The target was a DUF305 domain-containing protein from Deinococcus, possibly a single domain of the full protein. Its site was a largely helical surface, together with a neighboring methionine-rich loop.

Target sequence: MRKTLLTVLALGALPTPALAQMNHGTMHMATPATGMNPPMDLSALKAMTGKAFDRAFLSMMIPHHQAAVAMSQAVLGTRDPKVKAWANTIIRDQNREIAQMNTLLKSYGGADSEMQASMMGDMASSVKSASNKDRAFVQGMIPHHASAIDMANLALQKSQNLSVLGLARDITRAQAAEMYDFKAYLLR

The starting design was a 63-residue minibinder: DKKRKKLKKKLSWLEFRLEILEDRVQDIEENGPEDDPDEEEELQELIEIVKENIADVREQLAQ

This is the structural model for those sequences.
């Protein structure tokens, strides 16, 4: 509800249906839509062009990144060295990308407050409250990364600013690689 | 009314972001930087920006 402008993701951050099958009795053979987060509604962003698009994209991605940072910090107490390494990498790299986006937004006159507010939320609570924080982190991060890639893919198609295009490329590369790692983790 | 609700939401988000940034700085100070010795300085720059934004929103809410 706090992200009502995100009708694509109206029901929260849940695992994607694309998790590979594992035959361990209760392991899901094909991921149903139940328990997964809905796709992010990007219709407003898709309708924008030019500098307004760039400004909206950057304004939305900042709080989206902040949610990933907060989820990662919630799991730093983990004893799993892979999860700890992933969390530290996400925190460092995504805070650095937030700094880049803040700098870019200066050339657009600051953030689009309405688009930015549409993405403000708290996703760290689901990790903090989970009985298996490592699994909650990995499962929650997959759909979160997918929506970042969807926004970055729009930026790759629509932006004419090389710095925005470079950021979108970097987000897509890093977060797709991380999604592979997270899915591989869950398959084992 | 609606403007005030938006400002309160923004303030809560900024305060949460500040908490997260300060917790990261504390983690680095306790455990050391991994492979990026510049991270803490970059975090302090982000913290200063967030603190300025908090002050601005609080000033608007006080009016």
């Amino acid at each position: 509800m706090r992200k009502t402008l995100l009708t694509v993701l109206a029901l929260g951050a849940l695992p994607t249906p694309a998790l590979a099958q594992m035959n361990h009795g209760t392991m899901h053979m094909a991921t149903p839509a139940t328990g997964m987060n809905p796709p992010m509604d990007l219709s407003a962003l898709k309708a924008m062009t030019g500098k307004a698009f760039d400004r909206a994209f950057l304004s939305m991605m900042i709080p989206h990144h902040q949610a990933a940072v907060a989820m990662s910090q919630a799991v730093l107490g983990t004893r799993d060295p892979k999860v700890k390494a992933w969390a530290n990498t996400i925190i460092r790299d995504q805070n650095r990308e937030i700094a880049q986006m803040n700098t870019l937004l200066k050339s657009y006159g600051g953030a689009d407050s309405e688009m930015q507010a549409s993405m403000m939320g708290d996703m760290a609570s689901s990790v903090k409250s989970a009985s298996n924080k490592d699994r909650a982190f990995v499962q929650g991060m997959i759909p979160h990364h997918a929506s970042a890639i969807d926004m970055a893919n729009l930026a790759l198609q629509k932006s004419q600013n090389l710095s925005v295009l470079g950021l979108a490329r970097d987000i897509t590369r890093a977060q797709a690689a991380e999604m592979y790692d997270f899915k591989a983790y869950l398959l084992r | 009314d609606k403007k005030r609700k938006k400002l309160k939401k923004k303030l809560s988000w900024l305060e949460f972001r500040l908490e997260i940034l300060e917790d990261r700085v504390q983690d680095i100070e306790e455990n050391g930087p991994e492979d990026d010795p510049d991270e803490e300085e970059e975090l302090q720059e982000l913290i200063e920006i967030v603190k300025e934004n908090i002050a601005d929103v609080r000033e608007q809410l006080a009016q």

All structures, and every verdict on whether a change helped or harmed binding, were computed rather than measured. In the starting model, binder helix 1 laid W13, F16, R17, I20 and R24 along the site. The acidic binder loop and the start of helix 2 faced target R92 and R96, while binder L43 and L46 rested against target N95.

## Round 1: I20M and E34S

The calculation disfavored I20M in helix 1 combined with E34S in the loop. Methionine kept the contacts of isoleucine, packing against target A70 and Q73 with a backbone hydrogen bond to the latter. Serine gave up the glutamate's packing and hydrogen bond with target N88 and only grazed target R92, while binder R17 gained a hydrogen bond to target N95. The lost loop contact was a plausible cost, although the two changes were not separated.

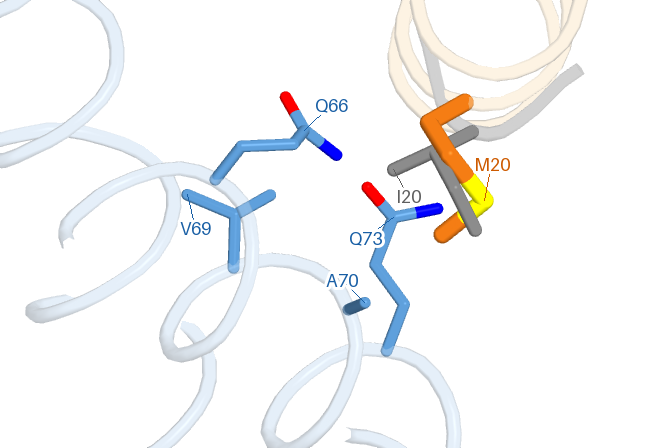
I20M is shown with the old side chain in gray, the new one in orange, and target Q66, V69, A70 and Q73 in blue. Here and below, any dashes link polar atoms that lie close in one sampled model; the text counts only contacts that most of the models share.

## Round 2: F16L and R17L

Two adjacent changes in helix 1, F16L and R17L, were strongly disfavored. In the parent, still the starting design, F16 lay against target A70, and R17 hydrogen-bonded to target Q66 while packing against Q66 and I98. The variant could not be placed reliably on the target. Leucine offered neither an aromatic face nor a side-chain hydrogen bond, and either loss may have mattered.

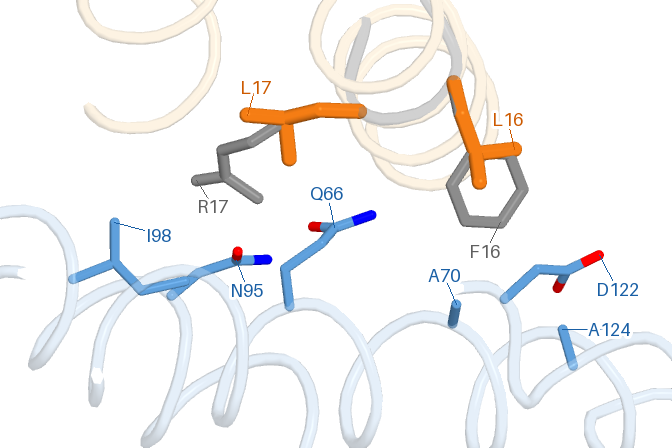
F16L and R17L are overlaid on the parent's pose near target Q66, A70, N95 and I98.

## Round 3: R24M

R24M, alone in helix 1, was heavily disfavored by the calculation. The arginine had donated a hydrogen bond to target N88 and leaned on target I91, and no dependable complex emerged without it. Methionine could mimic the hydrocarbon stem but not the polar tip, which suggested that packing alone was insufficient here.

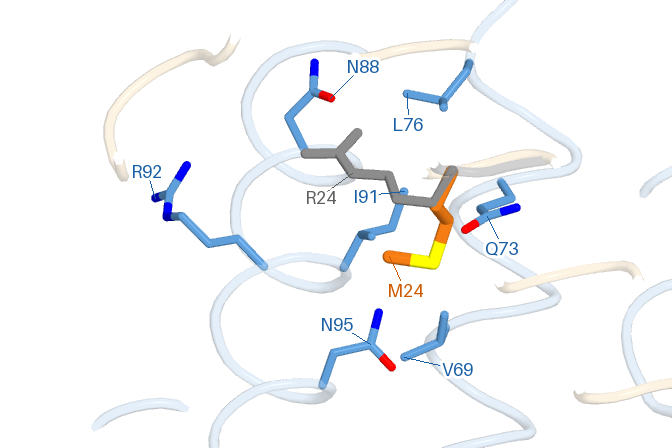
R24M is superimposed on the parent's pose beside target N88, I91 and R92.

## Round 4: R17F

The calculation strongly disfavored R17F in helix 1. A rigid ring replaced the flexible arginine that had reached target Q66 and I98, and the binding mode became uncertain. Together with round 2, this suggested that a sizable, purely hydrophobic side chain was a poor partner for the amide of target Q66.

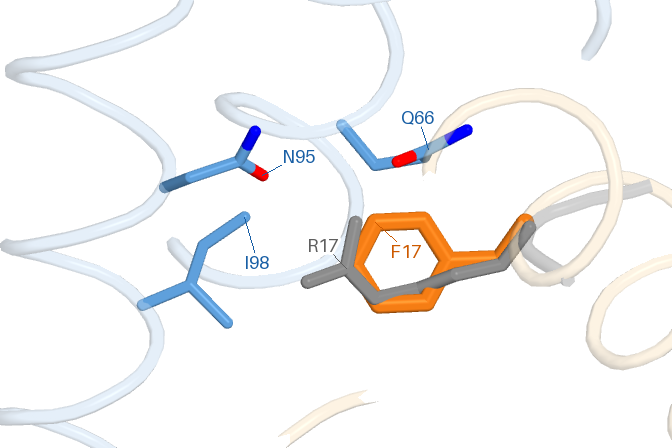
R17F is overlaid on the parent's pose with target Q66, N95 and I98.

## Round 5: E34D

The loop change E34D was sharply disfavored. Glutamate had touched and hydrogen-bonded to target N88, whereas the aspartate variant had no trustworthy placement. Charge was preserved, pointing to reach or loop geometry as the cause. Reach alone was an incomplete explanation, since the still shorter serine had permitted a defined complex in round 1.

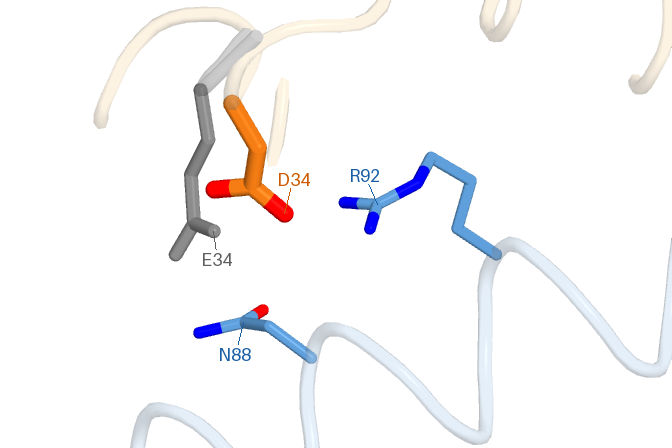
E34D is laid onto the parent's pose next to target N88 and R92.

## Round 6: K6S and I20V

The helix 1 pair K6S and I20V was favored by the calculation and became the parent. Serine gave up the lysine's salt bridge to target E114 and found no lasting partner. Valine, one carbon smaller than isoleucine and likewise branched, retained the packing against target A70 and Q73 and the backbone hydrogen bond. These contacts did not explain the gain.

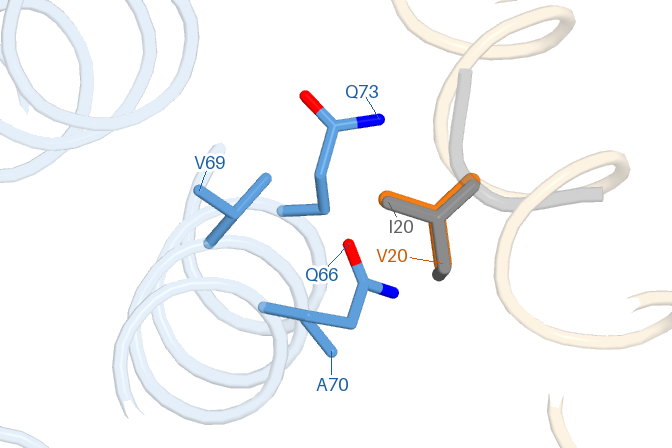
I20V is shown among target Q66, V69, A70 and Q73.

## Round 7: D27Y

The calculation favored D27Y in helix 1, and the change was carried forward. Aspartate had scarcely reached target L76, whereas tyrosine packed against it. An aromatic ring probably covered this hydrophobic side chain better than a short, charged group could.

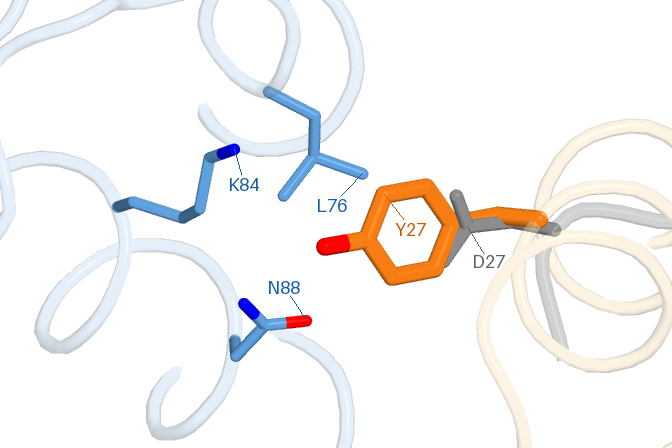
D27Y is shown with target L76, K84 and N88.

## Round 8: K9Y, V20E, R24K and Y27F

Together, K9Y, V20E, R24K and Y27F in helix 1 were strongly disfavored, leaving no credible docking arrangement. In the parent, K9 had brushed target A117 and M120, V20 had nestled against target V69, A70 and Q73, R24 had engaged target N88 and I91, and Y27 had covered target L76. A charge in the valine's largely nonpolar niche and the loss of arginine's hydrogen-bonding geometry were both plausible causes, but neither was isolated.

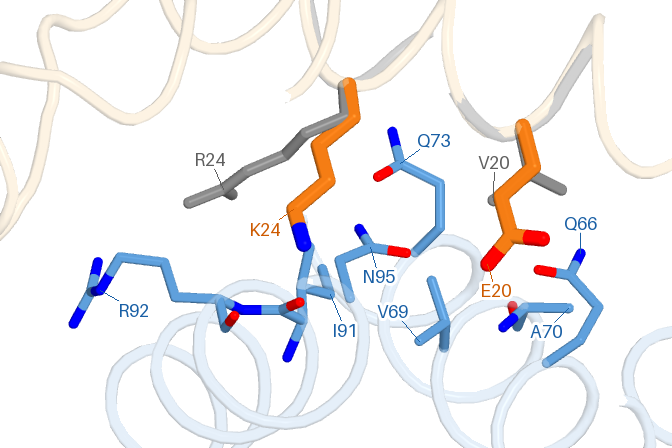
R24K and V20E are overlaid on the parent's pose near target V69, A70, Q73, I91 and R92.

## Round 9: Y27A and D36Q

Y27A in helix 1, paired with D36Q in the loop, was disfavored. Alanine lost the contact with target L76. Glutamine still lay against target R92, but a hydrogen bond to target R96 replaced the aspartate's salt bridges to both arginines. Binder E34 also lost a salt bridge to target R92. Reduced hydrophobic cover and weaker charge pairing may both have contributed.

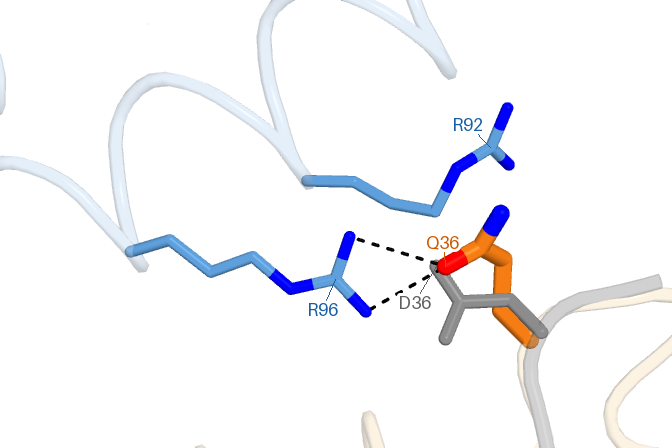
D36Q is shown with target R92 and R96.

## Round 10: W13F and E42M

The calculation favored W13F in helix 1 with E42M in helix 2, and both entered the parent. Phenylalanine kept the tryptophan's contacts with target P63, Q66 and M120 and added M123. Methionine exchanged a salt bridge to target R96 for packing against target N95 and R96. Elsewhere, binder K10 settled onto target M120, and binder D36 lost its salt bridge to target R92. The added packing apparently outweighed the lost charge pairs, although neither change could be credited alone.

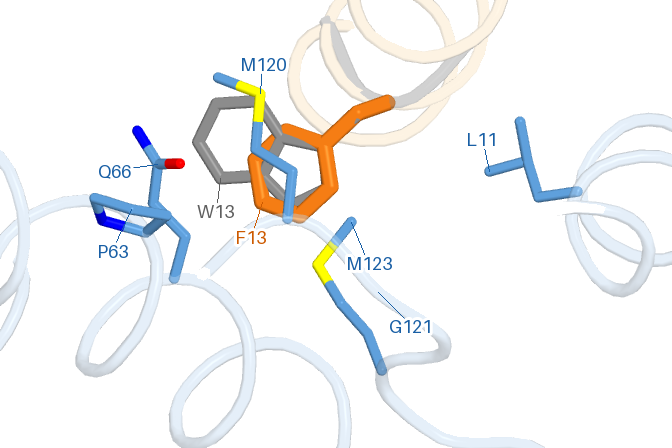
W13F is shown near target P63, Q66, M120 and M123, with the old binder laid onto the new pose.

## Round 11: S6R, K9T, V20A and L21M

The helix 1 set S6R, K9T, V20A and L21M was heavily disfavored. Binder S6 and K9 had lacked persistent partners, L21 had skimmed target N95, and only V20 had been well seated, against target A70 and Q73. Trimming it to alanine may have removed useful packing, but the variant's placement was too uncertain to show this.

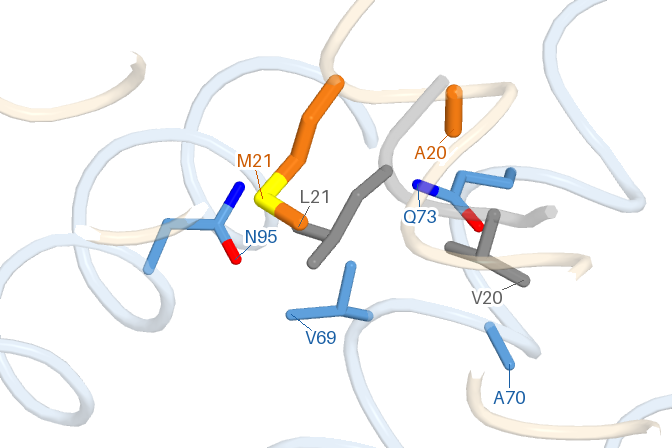
V20A and L21M are shown with target V69, A70, Q73 and N95.

## Round 12: F13L, Q26D, D36S and I49Y

Spanning both helices and the loop, F13L, Q26D, D36S and I49Y were disfavored as a group. The binder shifted, and L13 met target A117 and M120 without the ring's contacts to target P63, Q66 and M123. Binder S36 hydrogen-bonded to target R92, but the salt bridge to target R96 was gone. Position 26 stayed off the interface, and position 49 stayed against target N102.

Binder K9 gained target A117, binder K10 moved from target M120 to S113, and binder V20 lost its packing against target Q73. The new contacts seemingly did not compensate for those surrendered.

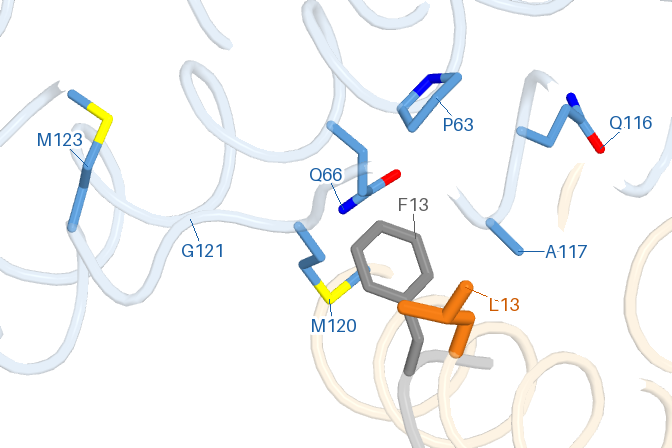
F13L is shown among target P63, Q66, A117, M120 and M123.

## Round 13: K10A and L46N

The calculation strongly disfavored K10A in helix 1 with L46N in helix 2, and no reliable complex resulted. The lysine had lain against target M120, and the leucine against target N95, I98 and A99. Both changes removed hydrocarbon surface, so either could have been responsible.

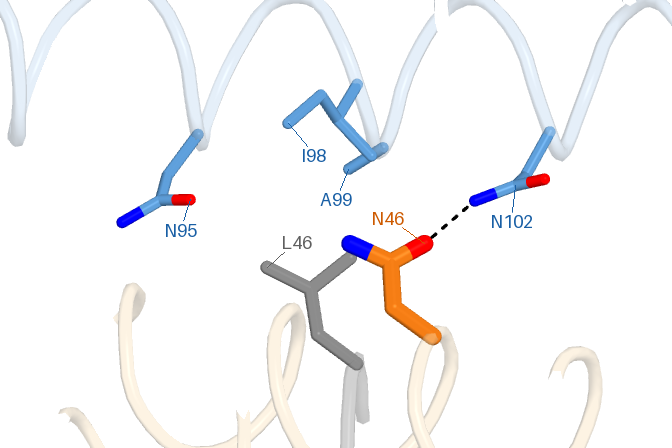
L46N is shown with target N95, I98, A99 and N102.

## Round 14: V20Y

V20Y in helix 1 was disfavored by the calculation. Tyrosine preserved the valine's contacts with target A70 and Q73, but the binder moved. Its F13 reached target I62, while its F16 gained packing and its R17 a hydrogen bond with target Q66. Binder R24 drew away from the like-charged target R92, but binder K10 and M42 lost target M120 and N95, respectively. The bulky ring probably forced a less suitable overall fit.

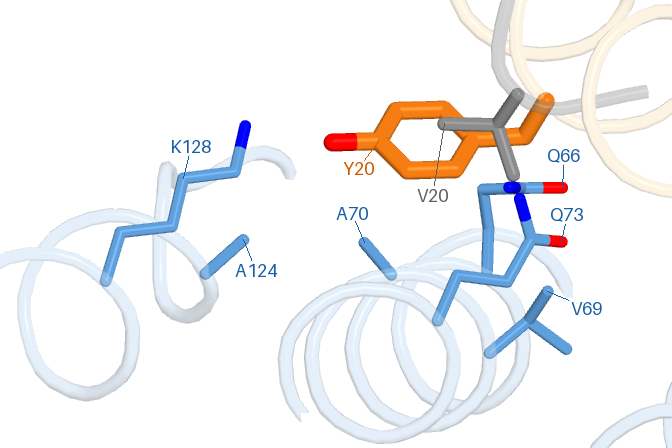
V20Y is shown with target Q66, V69, A70, Q73, A124 and K128.

## Round 15: L46N

On its own, L46N in helix 2 was strongly disfavored. With the leucine gone from its place against target N95, I98 and A99, the binder had no well-defined position. This change was therefore sufficient to account for round 13, leaving the effect of K10A unknown. Asparagine, similar in size but polar, presumably suited the nonpolar patch poorly.

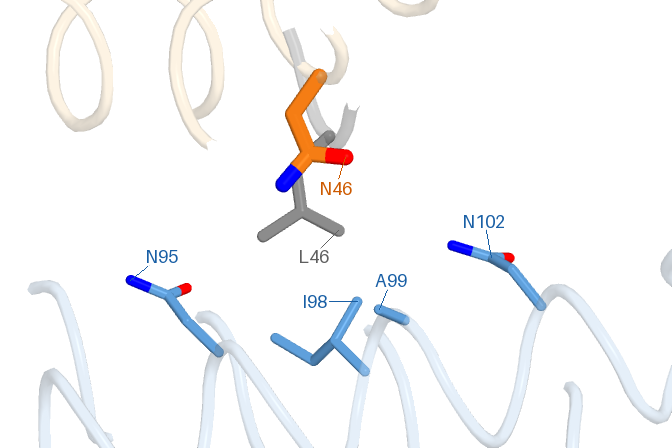
L46N is drawn beside target N95, I98, A99 and N102.

## Round 16: R17T, D23N, M42I and I49V

R17T and D23N in helix 1, with M42I and I49V in helix 2, were favored and formed the next parent. Threonine stayed against target Q66 but lacked the arginine's hydrogen bond to target N95, and position 23 still only grazed target Q73. Binder I42 kept target R96 but not N95, binder V49 receded from target N102, and binder F16 left target A70. These losses did not explain the gain. Arginine was nevertheless dispensable at position 17 in this setting, perhaps because threonine was small and still polar.

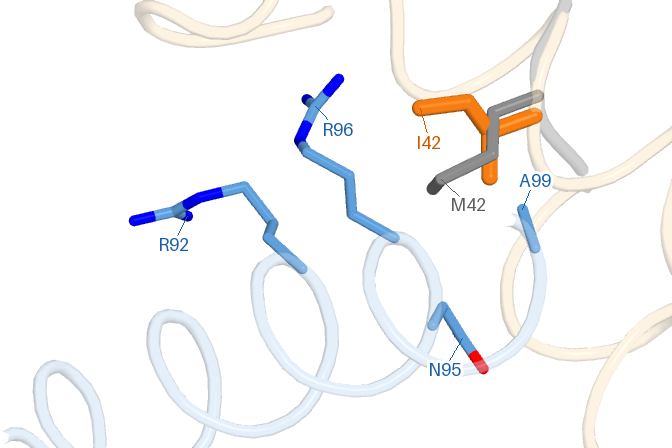
M42I is shown with target R92, N95, R96 and A99.

## Round 17: F16R, L21I, L43F and L46M

The calculation heavily disfavored F16R and L21I in helix 1 combined with L43F and L46M in helix 2. In the parent, F16 had rested on target M123, L21 and L43 had lightly touched target N95, and L46 had covered target N95, I98 and A99. No convincing complex remained. A charge beside the target methionine or altered packing along helix 2 could have been the cause.

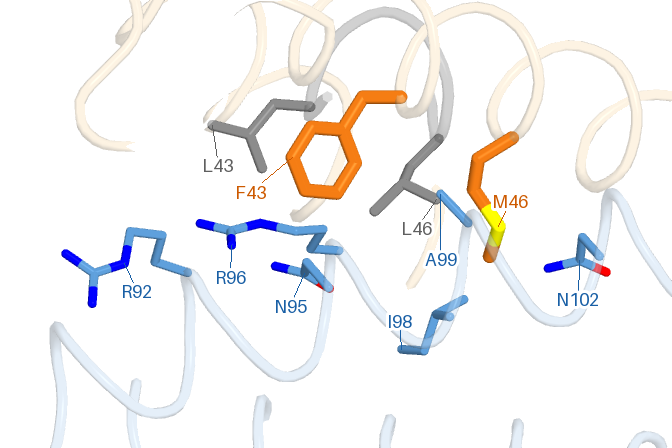
L46M and L43F are shown near target R92, N95, R96, I98 and A99.

## Round 18: L46P and V50F

L46P and V50F, both in helix 2, were strongly disfavored, and the variant's orientation was unresolved. Proline removed the leucine that had met target N95, I98 and A99 and, lacking a backbone amide hydrogen, may have disrupted the helix. Binder V50 had made no lasting target contact, and the effect of enlarging it was not isolated.

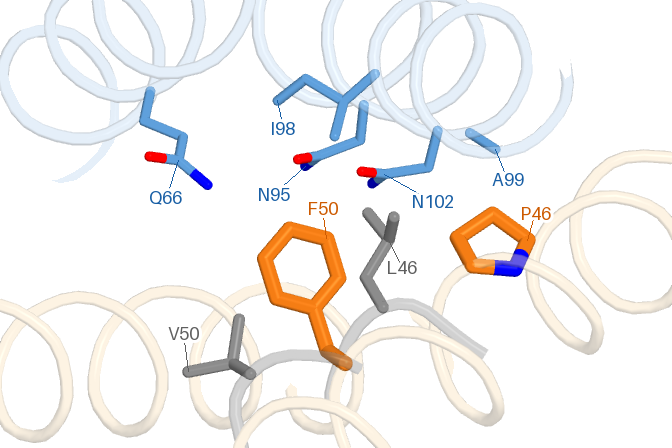
L46P and V50F are shown with target Q66, N95, I98, A99 and N102.

## The resulting design

The best design came from round 16 and was strongly favored over the start, with a confidently predicted interface. It carried K6S, W13F, R17T, I20V, D23N, D27Y, E42I (by way of methionine) and I49V.

Final sequence: DKKRKSLKKKLSFLEFTLEVLENRVQYIEENGPEDDPDEEEILQELIEVVKENIADVREQLAQ

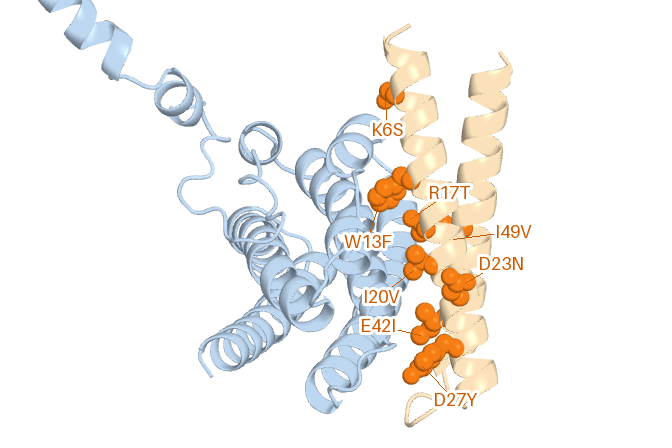
The final complex is shown with the target in pale blue, the binder in pale orange, and side chains differing from the start as orange spheres.

The predictions favored a binder that combined fitted nonpolar packing with specific polar contacts. Single changes gave the clearest support to leucine at binder position 46 against target I98 and A99, arginine at 24 bonding to target N88, tyrosine at 27 over target L76, and glutamate at 34, which ultimately paired with target R92. Combined changes pointed less firmly to phenylalanines at 13 and 16 beside the target's methionine-rich loop, a compact valine at 20 against target A70, and both aspartate at 36 and a nonpolar residue at 42 against target R96. Position 17 accommodated arginine or threonine next to target Q66.

The calculation disfavored a large hydrophobe at binder position 17, a bulky ring at 20, methionine at 24, a shortened side chain at 34 and a polar amide in place of the leucine at 46.